Substitutions in an antibody Fv against a Paenibacillus oryzae transposase IS4-like domain-containing protein

The starting design is an antibody Fv modelled around the C-terminal tail and neighboring helices of its target, a transposase IS4-like domain-containing protein from Paenibacillus oryzae. The structures and effects described here are computed predictions, and none has been verified by measurement.

Target: MNLLPLLIENRAEKNLAIRQTSCADKLHNIRSIKRDMKQYGEEAWTRFKRGRDSQEWCYKGLVERLGYKSRFKLLEELEDEVEEVFGPFIG

Starting design: VH: QVQLRESGPGLVKPSQTLSLTCTVSGDSVTRPKDYWNWIRQRPGRGLEWIGYINYKGQTNYNPSLRSRIAISLETAKNQLSLRLSSVSAADTAIYYCARLGRPPGQPSPLTIMAFWGQGTLVTVSS VL: DIQMTQSPSSLSASVGDRVTITCRASHNVRSYLNWYQQKPGKAPKLLIYAASSLHSGVPSRFSGSGSRTDFTLTISSLQPEDFAAYYCQQGVFSSKTFGQGTRLEIK

Folding the sequences together gives this model.
């Protein structure tokens, strides 16, 4: 048996950990946006230079990139929060 | 098999409210992650999205029509409705309902609009 | 607001021709563009989703390509039943936007 399968497994585990860390950071951010919307309504978007549509584009793209190789539970939480704030993916 | 069917008055006078119903069979209007859309097509024109209501009752409306639109669910009858107030001749169109939902076997949050009603013509005329 | 512009607005073609219809988005929509066919007196029918994914039951002569802002629907060998209107629609934003349509007529 060669070591290549073991090396691939180690890289996949590190990649997943990196993606989960990034997902957790973005989950914190989207939840902050959701709280701001509840408190300030549409004025929650004034702190973003390029506005709501740019944020929608970025978050939906991020969800796609984080899930490209594999899916994980924290990603599903982020997807749910992004959907709640911005609406359906592709439609 | 999911089927959608629009129904409504056919003829509406100017300044009145247009009211349509979409009856859904073969699945529930509260199915998680489903979005129920209204789309219209004015004579000789293309498709124009009116708005949606989702499984939780949350709505999103076309900005150009927003002040005149109300979309709601009637879950007991497995229906959705459209009300469009203060109509004019410009609101004469074929009105469709459509389901935006996840395709079978798709693990991502991807949704598609694969199920449409047959459409119903509403004419706004004196 | 995102705008979807189709070209051409109409065209005439013969059975067996290769037909190409384009759609341009005013904003980057990634690969989230859908194509619909609408025959006279009928509801729209989904053909292609996510730029290039063929919906179930759609003949393989239909194909889609493109990303970001420029997209193409191709019919490789036109059949009599393909005479219809065709619409693109962006799927990246929750506010839905359709192209103005392309009418394909038999020559």
């Amino acid at each position: 048996m060669n070591l290549l399968p073991l090396l691939i497994e180690n890289r996949a585990e590190k990649n997943l950990a990196i993606r989960q860390t990034s997902c957790a950071d973005k989950l914190h951010n989207i939840r902050s946006i959701k709280r701001d919307m509840k408190q300030y309504g549409e004025e929650a978007w004034t702190r973003f230079k390029r506005g709501r549509d740019s944020q929608e584009w970025c978050y939906k793209g991020l969800v796609e990139r984080l899930g490209y190789k594999s899916r994980f539970k924290l990603l599903e939480e982020l997807e749910d929060e992004v959907e709640e704030v911005f609406g359906p993916f592709i439609g | 098999q999911v089927q959608l069917r629009e129904s409504g008055p056919g003829l509406v006078k100017p300044s009145q409210t247009l009211s349509l119903t979409c009856t859904v069979s073969g699945d529930s209007v509260t199915r998680p992650k489903d979005y129920w859309n209204w789309i219209r097509q004015r004579p000789g024109r293309g498709l124009e999205w009116i708005g949606y209501i989702n499984y939780k009752g949350q709505t999103n409306y076309n900005p150009s029509l927003r002040s005149r639109i109300a979309i709601s669910l009637e879950t007991a009858k497995n229906q959705l409705s459209l009300r469009l107030s203060s109509v004019s001749a410009a609101d004469t169109a074929i009105y469709y309902c459509a389901r935006l939902g996840r395709p079978p076997g798709q693990p991502s949050p991807l949704t598609i609009m694969a199920f449409w009603g047959q459409g119903t013509l509403v004419t706004v005329s004196s | 607001d995102i705008q979807m512009t189709q070209s051409p607005s109409s065209l005439s073609a013969s059975v067996g021709d290769r037909v190409t219809i384009t759609c341009r988005a005013s904003h980057n929509v990634r690969s989230y563009l859908n194509w619909y066919q609408q025959k006279p007196g009928k509801a729209p029918k989904l053909l292609i989703y996510a730029a290039s994914s063929l919906h179930s039951g759609v003949p393989s002569r239909f194909s889609g390509s493109g990303s970001r802002t420029d997209f193409t629907l191709t019919i490789s060998s036109l059949q009599p039943e393909d005479f219809a209107a065709y619409y693109c629609q962006q799927g990246v934003f929750s506010s839905k936007t359709f192209g103005q349509g392309t009418r394909l007529e038999i020559k």

Heavy- and light-chain residues carry the prefixes H: and L:, and target residues have none. Numbering runs sequentially along each chain and follows no antibody scheme.

The tail, P88 to G91, lies between CDR-H3 and CDR-L3, where H:T111 and L:G91 pair with its backbone. On one side, H:K33 and H:Y35 meet an acidic helix bearing D80 and E83. On the other, CDR-L1 and CDR-L3 cover the helical face from D53 to R65, including W57. Each round modifies the best design so far, the incumbent.

1. P to F at position H:109 leaves predicted binding about as it is. The CDR-H3 proline rests on E79 and F89. Phenylalanine keeps F89, trades E79 for E64 and I90, and makes a backbone hydrogen bond with I90. Meanwhile H:T111 loses its bonds to F89, so gains and losses may cancel. The proline stays.

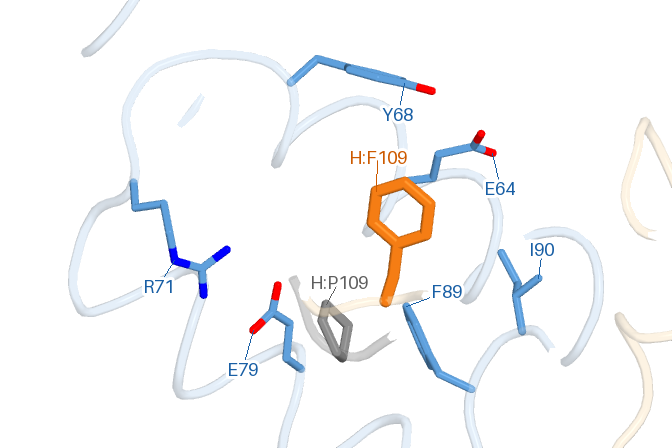
P to F at H:109 near E64, E79, F89 and I90, with the old side chain gray, the new one orange and target residues blue. Only one of the repeated predictions is pictured each time, with dashes for its possible hydrogen bonds; a bond that most other predictions lack is treated as absent in the text.

2. With P to T at position H:109, the Fv is expected to bind about as strongly as the incumbent. Threonine retains the packing on E79 and F89. Unlike proline it has a backbone NH, and its main chain bonds with I90, but H:T111 and L:G91 give up bonds to the tail. Again the pairing seems merely redistributed, and the incumbent stands.

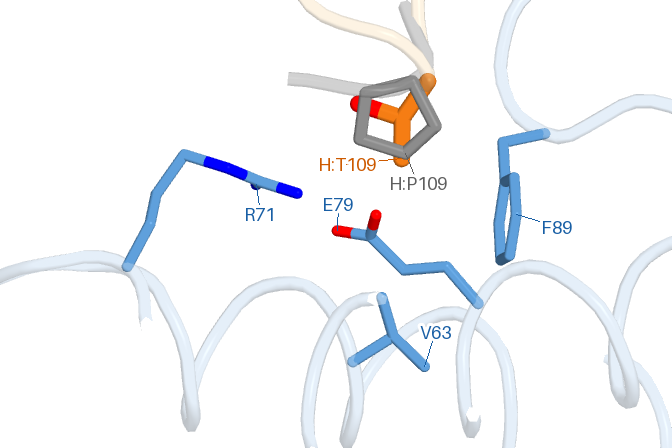
P to T at H:109, with R71, E79 and F89.

3. G to S at position H:101, together with F to M at position L:93, gives a predicted gain in affinity. Neither residue at H:101 touches the target consistently. In CDR-L3, phenylalanine lies across D53, E56 and W57, while the flexible methionine touches only D53 in this model. The tail contacts rearrange, with H:T111 now pairing with G91. These changes do not clearly explain the gain, and neither substitution can be credited alone. Both are carried forward.

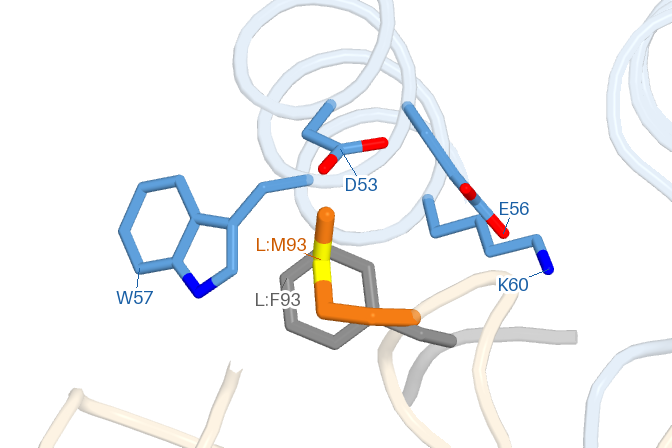
F to M at L:93, with D53, E56, W57 and K60.

4. Relative to the incumbent, K to R at position H:56 makes a roughly equivalent binder in the model. The CDR-H2 lysine only grazes E84, whereas arginine packs against it and forms a salt bridge. An ion pair at the rim may earn little more than it costs to desolvate. The lysine stays.

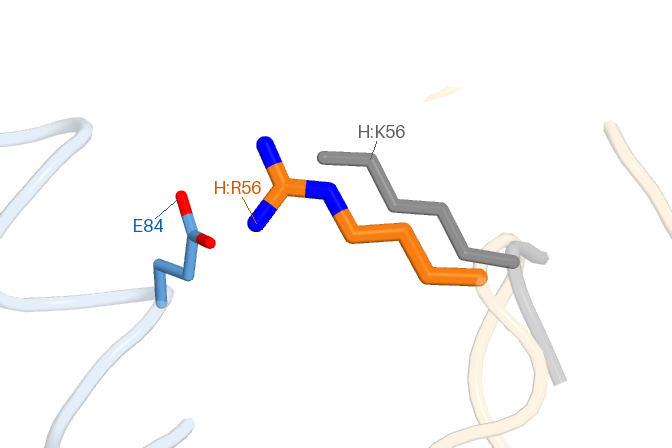
K to R at H:56, beside E84.

5. P to A at position H:107 keeps predicted affinity essentially unchanged. This CDR-H3 proline leans on R71, which the smaller alanine scarcely reaches. That contact appears to contribute little, and the incumbent is retained.

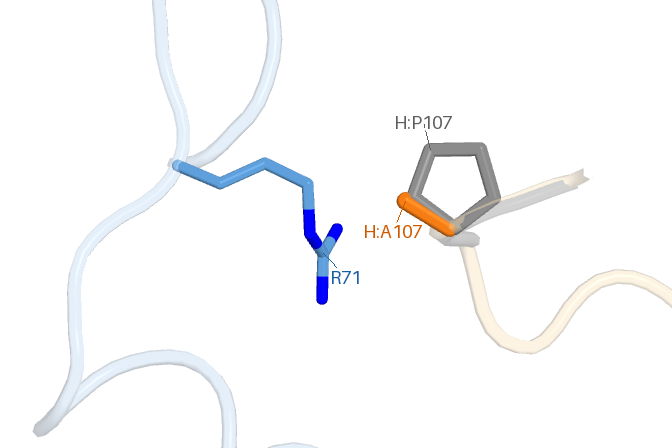
P to A at H:107, beside R71.

6. Y to D at position H:35 weakens predicted binding. The CDR-H1 tyrosine hydrogen-bonds to E83 and packs on both E83 and P88. Aspartate keeps only the P88 contact. Removing the ring and bringing a negative charge toward an acidic helix are both plausible costs, so the tyrosine stays.

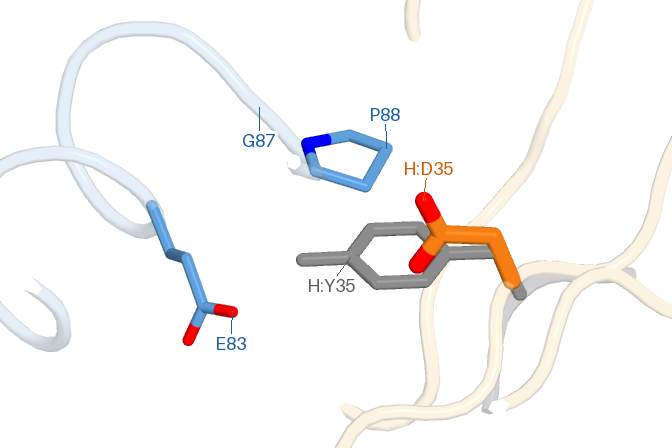
Y to D at H:35, with E83, G87 and P88.

7. With R to F at position L:30, the Fv is predicted to bind more strongly than the incumbent. The CDR-L1 arginine packs on W57 and G61 and bonds to the W57 backbone, but it sits near the like charge of R65. Phenylalanine keeps the packing and gives up both the bond and the charge. Next door, L:S31 gains hydrogen bonds to E64, while L:Y32 switches its bond from E64 to the K60 backbone. A neutral ring probably suits the flat patch beside a tryptophan, where glycine leaves the helix exposed. The substitution is carried forward.

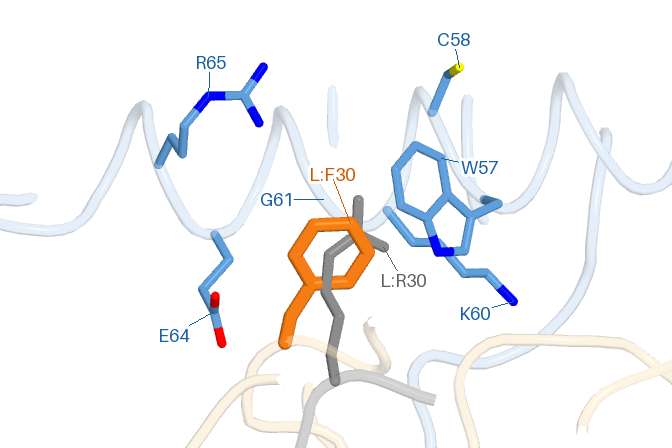
R to F at L:30, with W57, G61, E64 and R65.

8. K to P at position L:96 brings a predicted gain in affinity. In the incumbent, this CDR-L3 lysine packs on I90 and forms a salt bridge with E56, but also approaches K60. Proline keeps just the I90 contact. Along the loop, L:V92 gains a backbone bond to K60, L:M93 packs on E56, and L:S94 hydrogen-bonds to E56. A compact, uncharged residue probably suits I90 and lets the loop settle against the helix. The proline joins the incumbent.

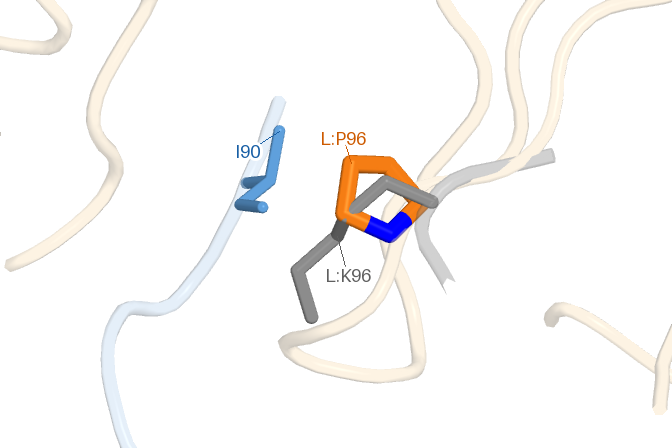
K to P at L:96 beside I90, with the old binder laid onto the new pose.

9. Relative to the incumbent, T to V at position H:111 with F to I at position L:30 makes a poorer predicted binder. Valine preserves the backbone pairing with F89 and G91 and adds packing on I90, but lacks the hydroxyl that bonds to the F89 backbone. Phenylalanine at L:30 by now covers I8 as well as W57 and G61, whereas isoleucine only brushes the helix. Either loss could be responsible, and the pair is dropped.

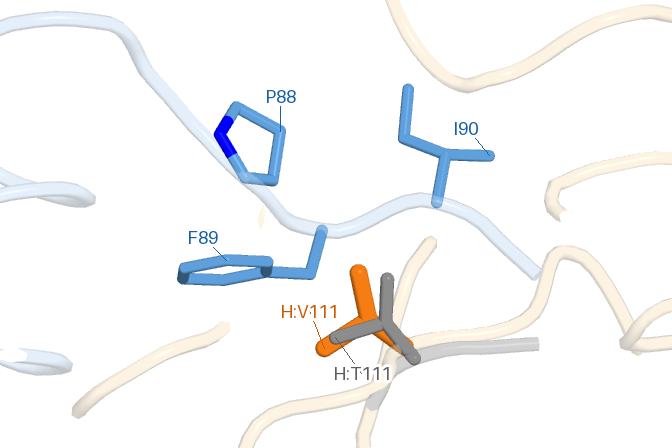
T to V at H:111, with P88, F89 and I90.

10. P to Y at position L:96 lowers predicted affinity. Tyrosine still packs on I90 and adds a hydrogen bond to the P88 backbone. However, H:L100 loses P88, H:L110 loses F89, and H:K33 shifts from E83 to D80. The large ring may push the tail off its heavy-chain supports. The proline stays.

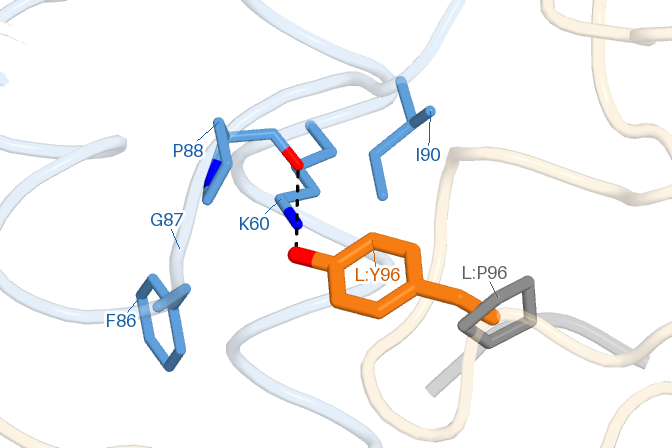
P to Y at L:96, with K60, F86, P88 and I90.

11. S to N at position L:31, combined with V to W at position L:92, weakens predicted binding greatly. Serine bonds to E64 through both backbone and side chain, while asparagine loses these bonds and merely grazes G91. Valine packs on W57, and tryptophan spreads further, over K60, G61, E64 and F89, with the backbone bond to K60 intact. L:N28, though, loses hold of W57. Crowding of CDR-L1 and the lost E64 bonds are both possible causes, which this round cannot separate. Neither substitution is kept.

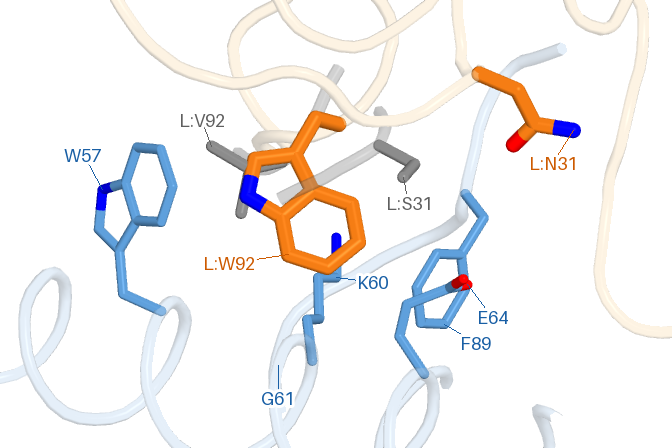
V to W at L:92 and S to N at L:31, with W57, K60, G61, E64 and F89.

12. With A to H at position L:50, the Fv is expected to bind about as strongly as the incumbent. The CDR-L2 alanine pairs with G91 through its backbone. Histidine keeps that pairing, packs on G91, and adds hydrogen bonds to E64 and the G91 backbone, while H:L110 loses F89. The new bonds may simply replace bonds to water. The alanine stays.

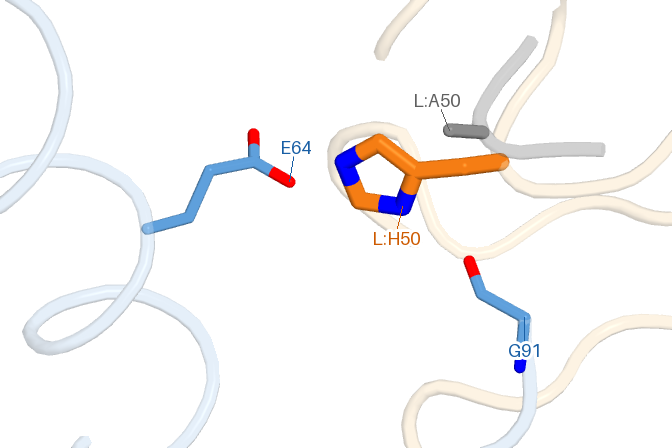
A to H at L:50, with E64 and G91.

13. N to L at position L:34, together with P to I at position L:96, leaves predicted affinity about level. Asparagine in CDR-L1 touches G91, and leucine reaches I90 as well. Isoleucine packs on I90 as proline does, although L:V92 loses its backbone bond to K60. The tail appears to tolerate this aliphatic pair, but the incumbent stands.

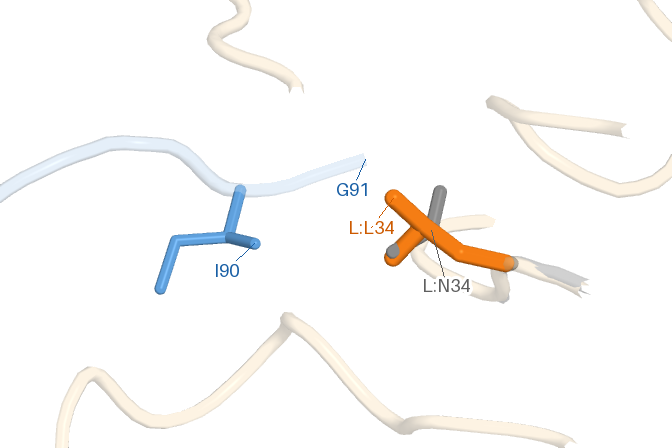
N to L at L:34, with I90 and G91.

14. Relative to the incumbent, Y to F at position H:35 makes an essentially equivalent binder in the model. Phenylalanine loses the hydrogen bond to E83 but preserves the packing on E83 and P88. Set beside round 6, this suggests that the neutral ring matters more than its hydroxyl. The tyrosine is retained.

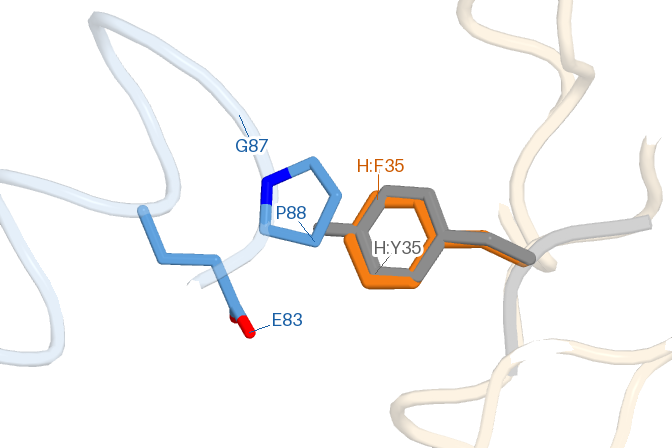
Y to F at H:35, with E83, G87 and P88.

15. N to L at position L:34, now on its own, keeps predicted affinity about the same. Leucine again adds I90 to the asparagine's contact with G91, for no evident benefit. It therefore seems unlikely that leucine masks a substantial cost of isoleucine at L:96 in round 13. The incumbent is unchanged.

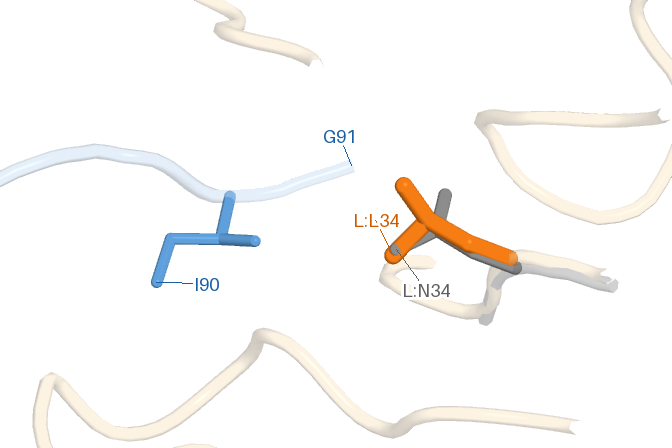
N to L at L:34 as a single substitution, with I90 and G91.

16. F to S at position L:30 weakens predicted binding. Serine gains a hydrogen bond to E64 but abandons the ring's packing on I8, W57 and G61. Since serine is as neutral as phenylalanine, the ring's advantage over arginine probably goes beyond relieving repulsion from R65. Covering the patch seems to count too, consistent with isoleucine's poor reach in round 9. The phenylalanine stays.

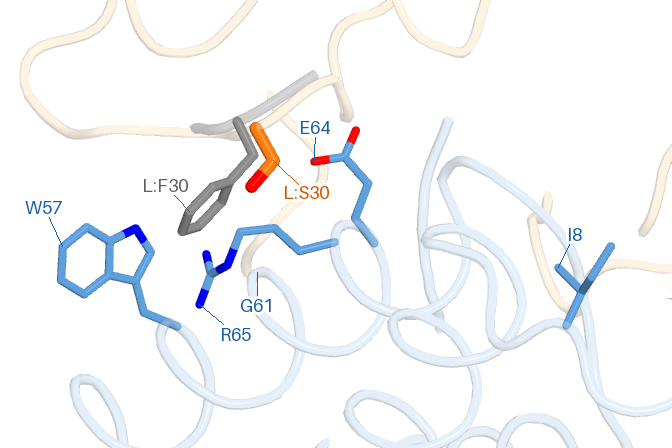
F to S at L:30, with I8, W57, G61, E64 and R65.

17. With G to P at position L:91, the Fv is predicted to bind far more weakly than the incumbent. The CDR-L3 glycine hardly touches the target's I90, and proline does pack on it. Further along the loop, however, L:M93 loses E56, and L:S94 loses hydrogen bonds to E56 and the F86 backbone. Proline probably forbids a conformation that glycine allows, displacing the rest of the loop. The substitution is dropped.

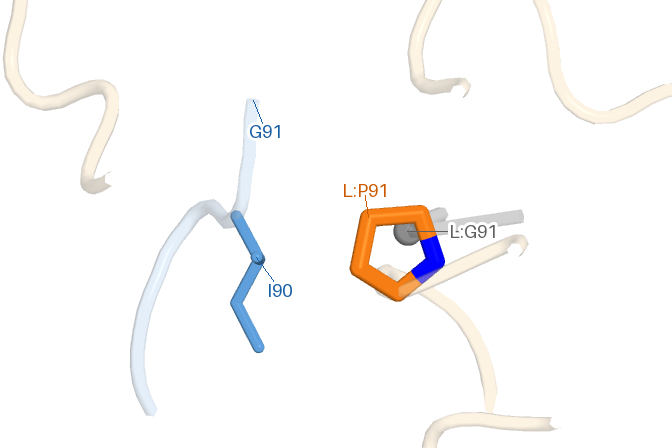
G to P at L:91, with the target's I90 and G91.

The best design overall is the incumbent from round 8, carrying G to S at H:101, R to F at L:30, F to M at L:93 and K to P at L:96. It is predicted to bind far better than the starting design, and its interface is modelled with confidence.

Final design: VH: QVQLRESGPGLVKPSQTLSLTCTVSGDSVTRPKDYWNWIRQRPGRGLEWIGYINYKGQTNYNPSLRSRIAISLETAKNQLSLRLSSVSAADTAIYYCARLSRPPGQPSPLTIMAFWGQGTLVTVSS VL: DIQMTQSPSSLSASVGDRVTITCRASHNVFSYLNWYQQKPGKAPKLLIYAASSLHSGVPSRFSGSGSRTDFTLTISSLQPEDFAAYYCQQGVMSSPTFGQGTRLEIK

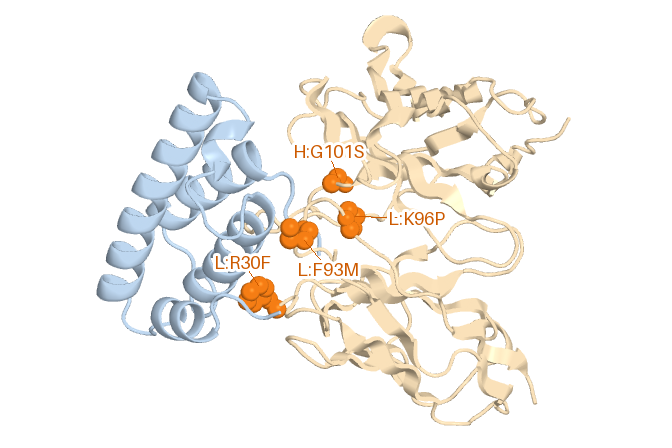
The whole final complex, with the target pale blue, the binder pale orange and the side chains that differ from the start as orange spheres.

The predictions favor a binder that holds the tail by its backbone and surrounds it with snug nonpolar side chains. H:T111 and L:A50 supply the pairing, H:L100 and H:L110 the packing, and L:96 suits a compact, uncharged residue against I90, proline or probably isoleucine. Two aromatic rings flank the tail: phenylalanine at L:30 over I8, W57 and G61, and tyrosine or phenylalanine at H:35 over E83 and P88. Glycine at L:91 appears to let L:M93 and L:S94 sit against E56. Serine at H:101 with methionine at L:93, and serine at L:31 with valine at L:92, are favored as pairs, their separate contributions untested.

The predictions disfavor arginine or serine at L:30, lysine or tyrosine at L:96, aspartate at H:35 and, strongly, proline at L:91. The changes tried at H:56, H:107, H:109, L:34 and L:50 make little difference. On this target, an added contact appears worth little, especially when it disturbs the loops already holding the tail and the W57 helix.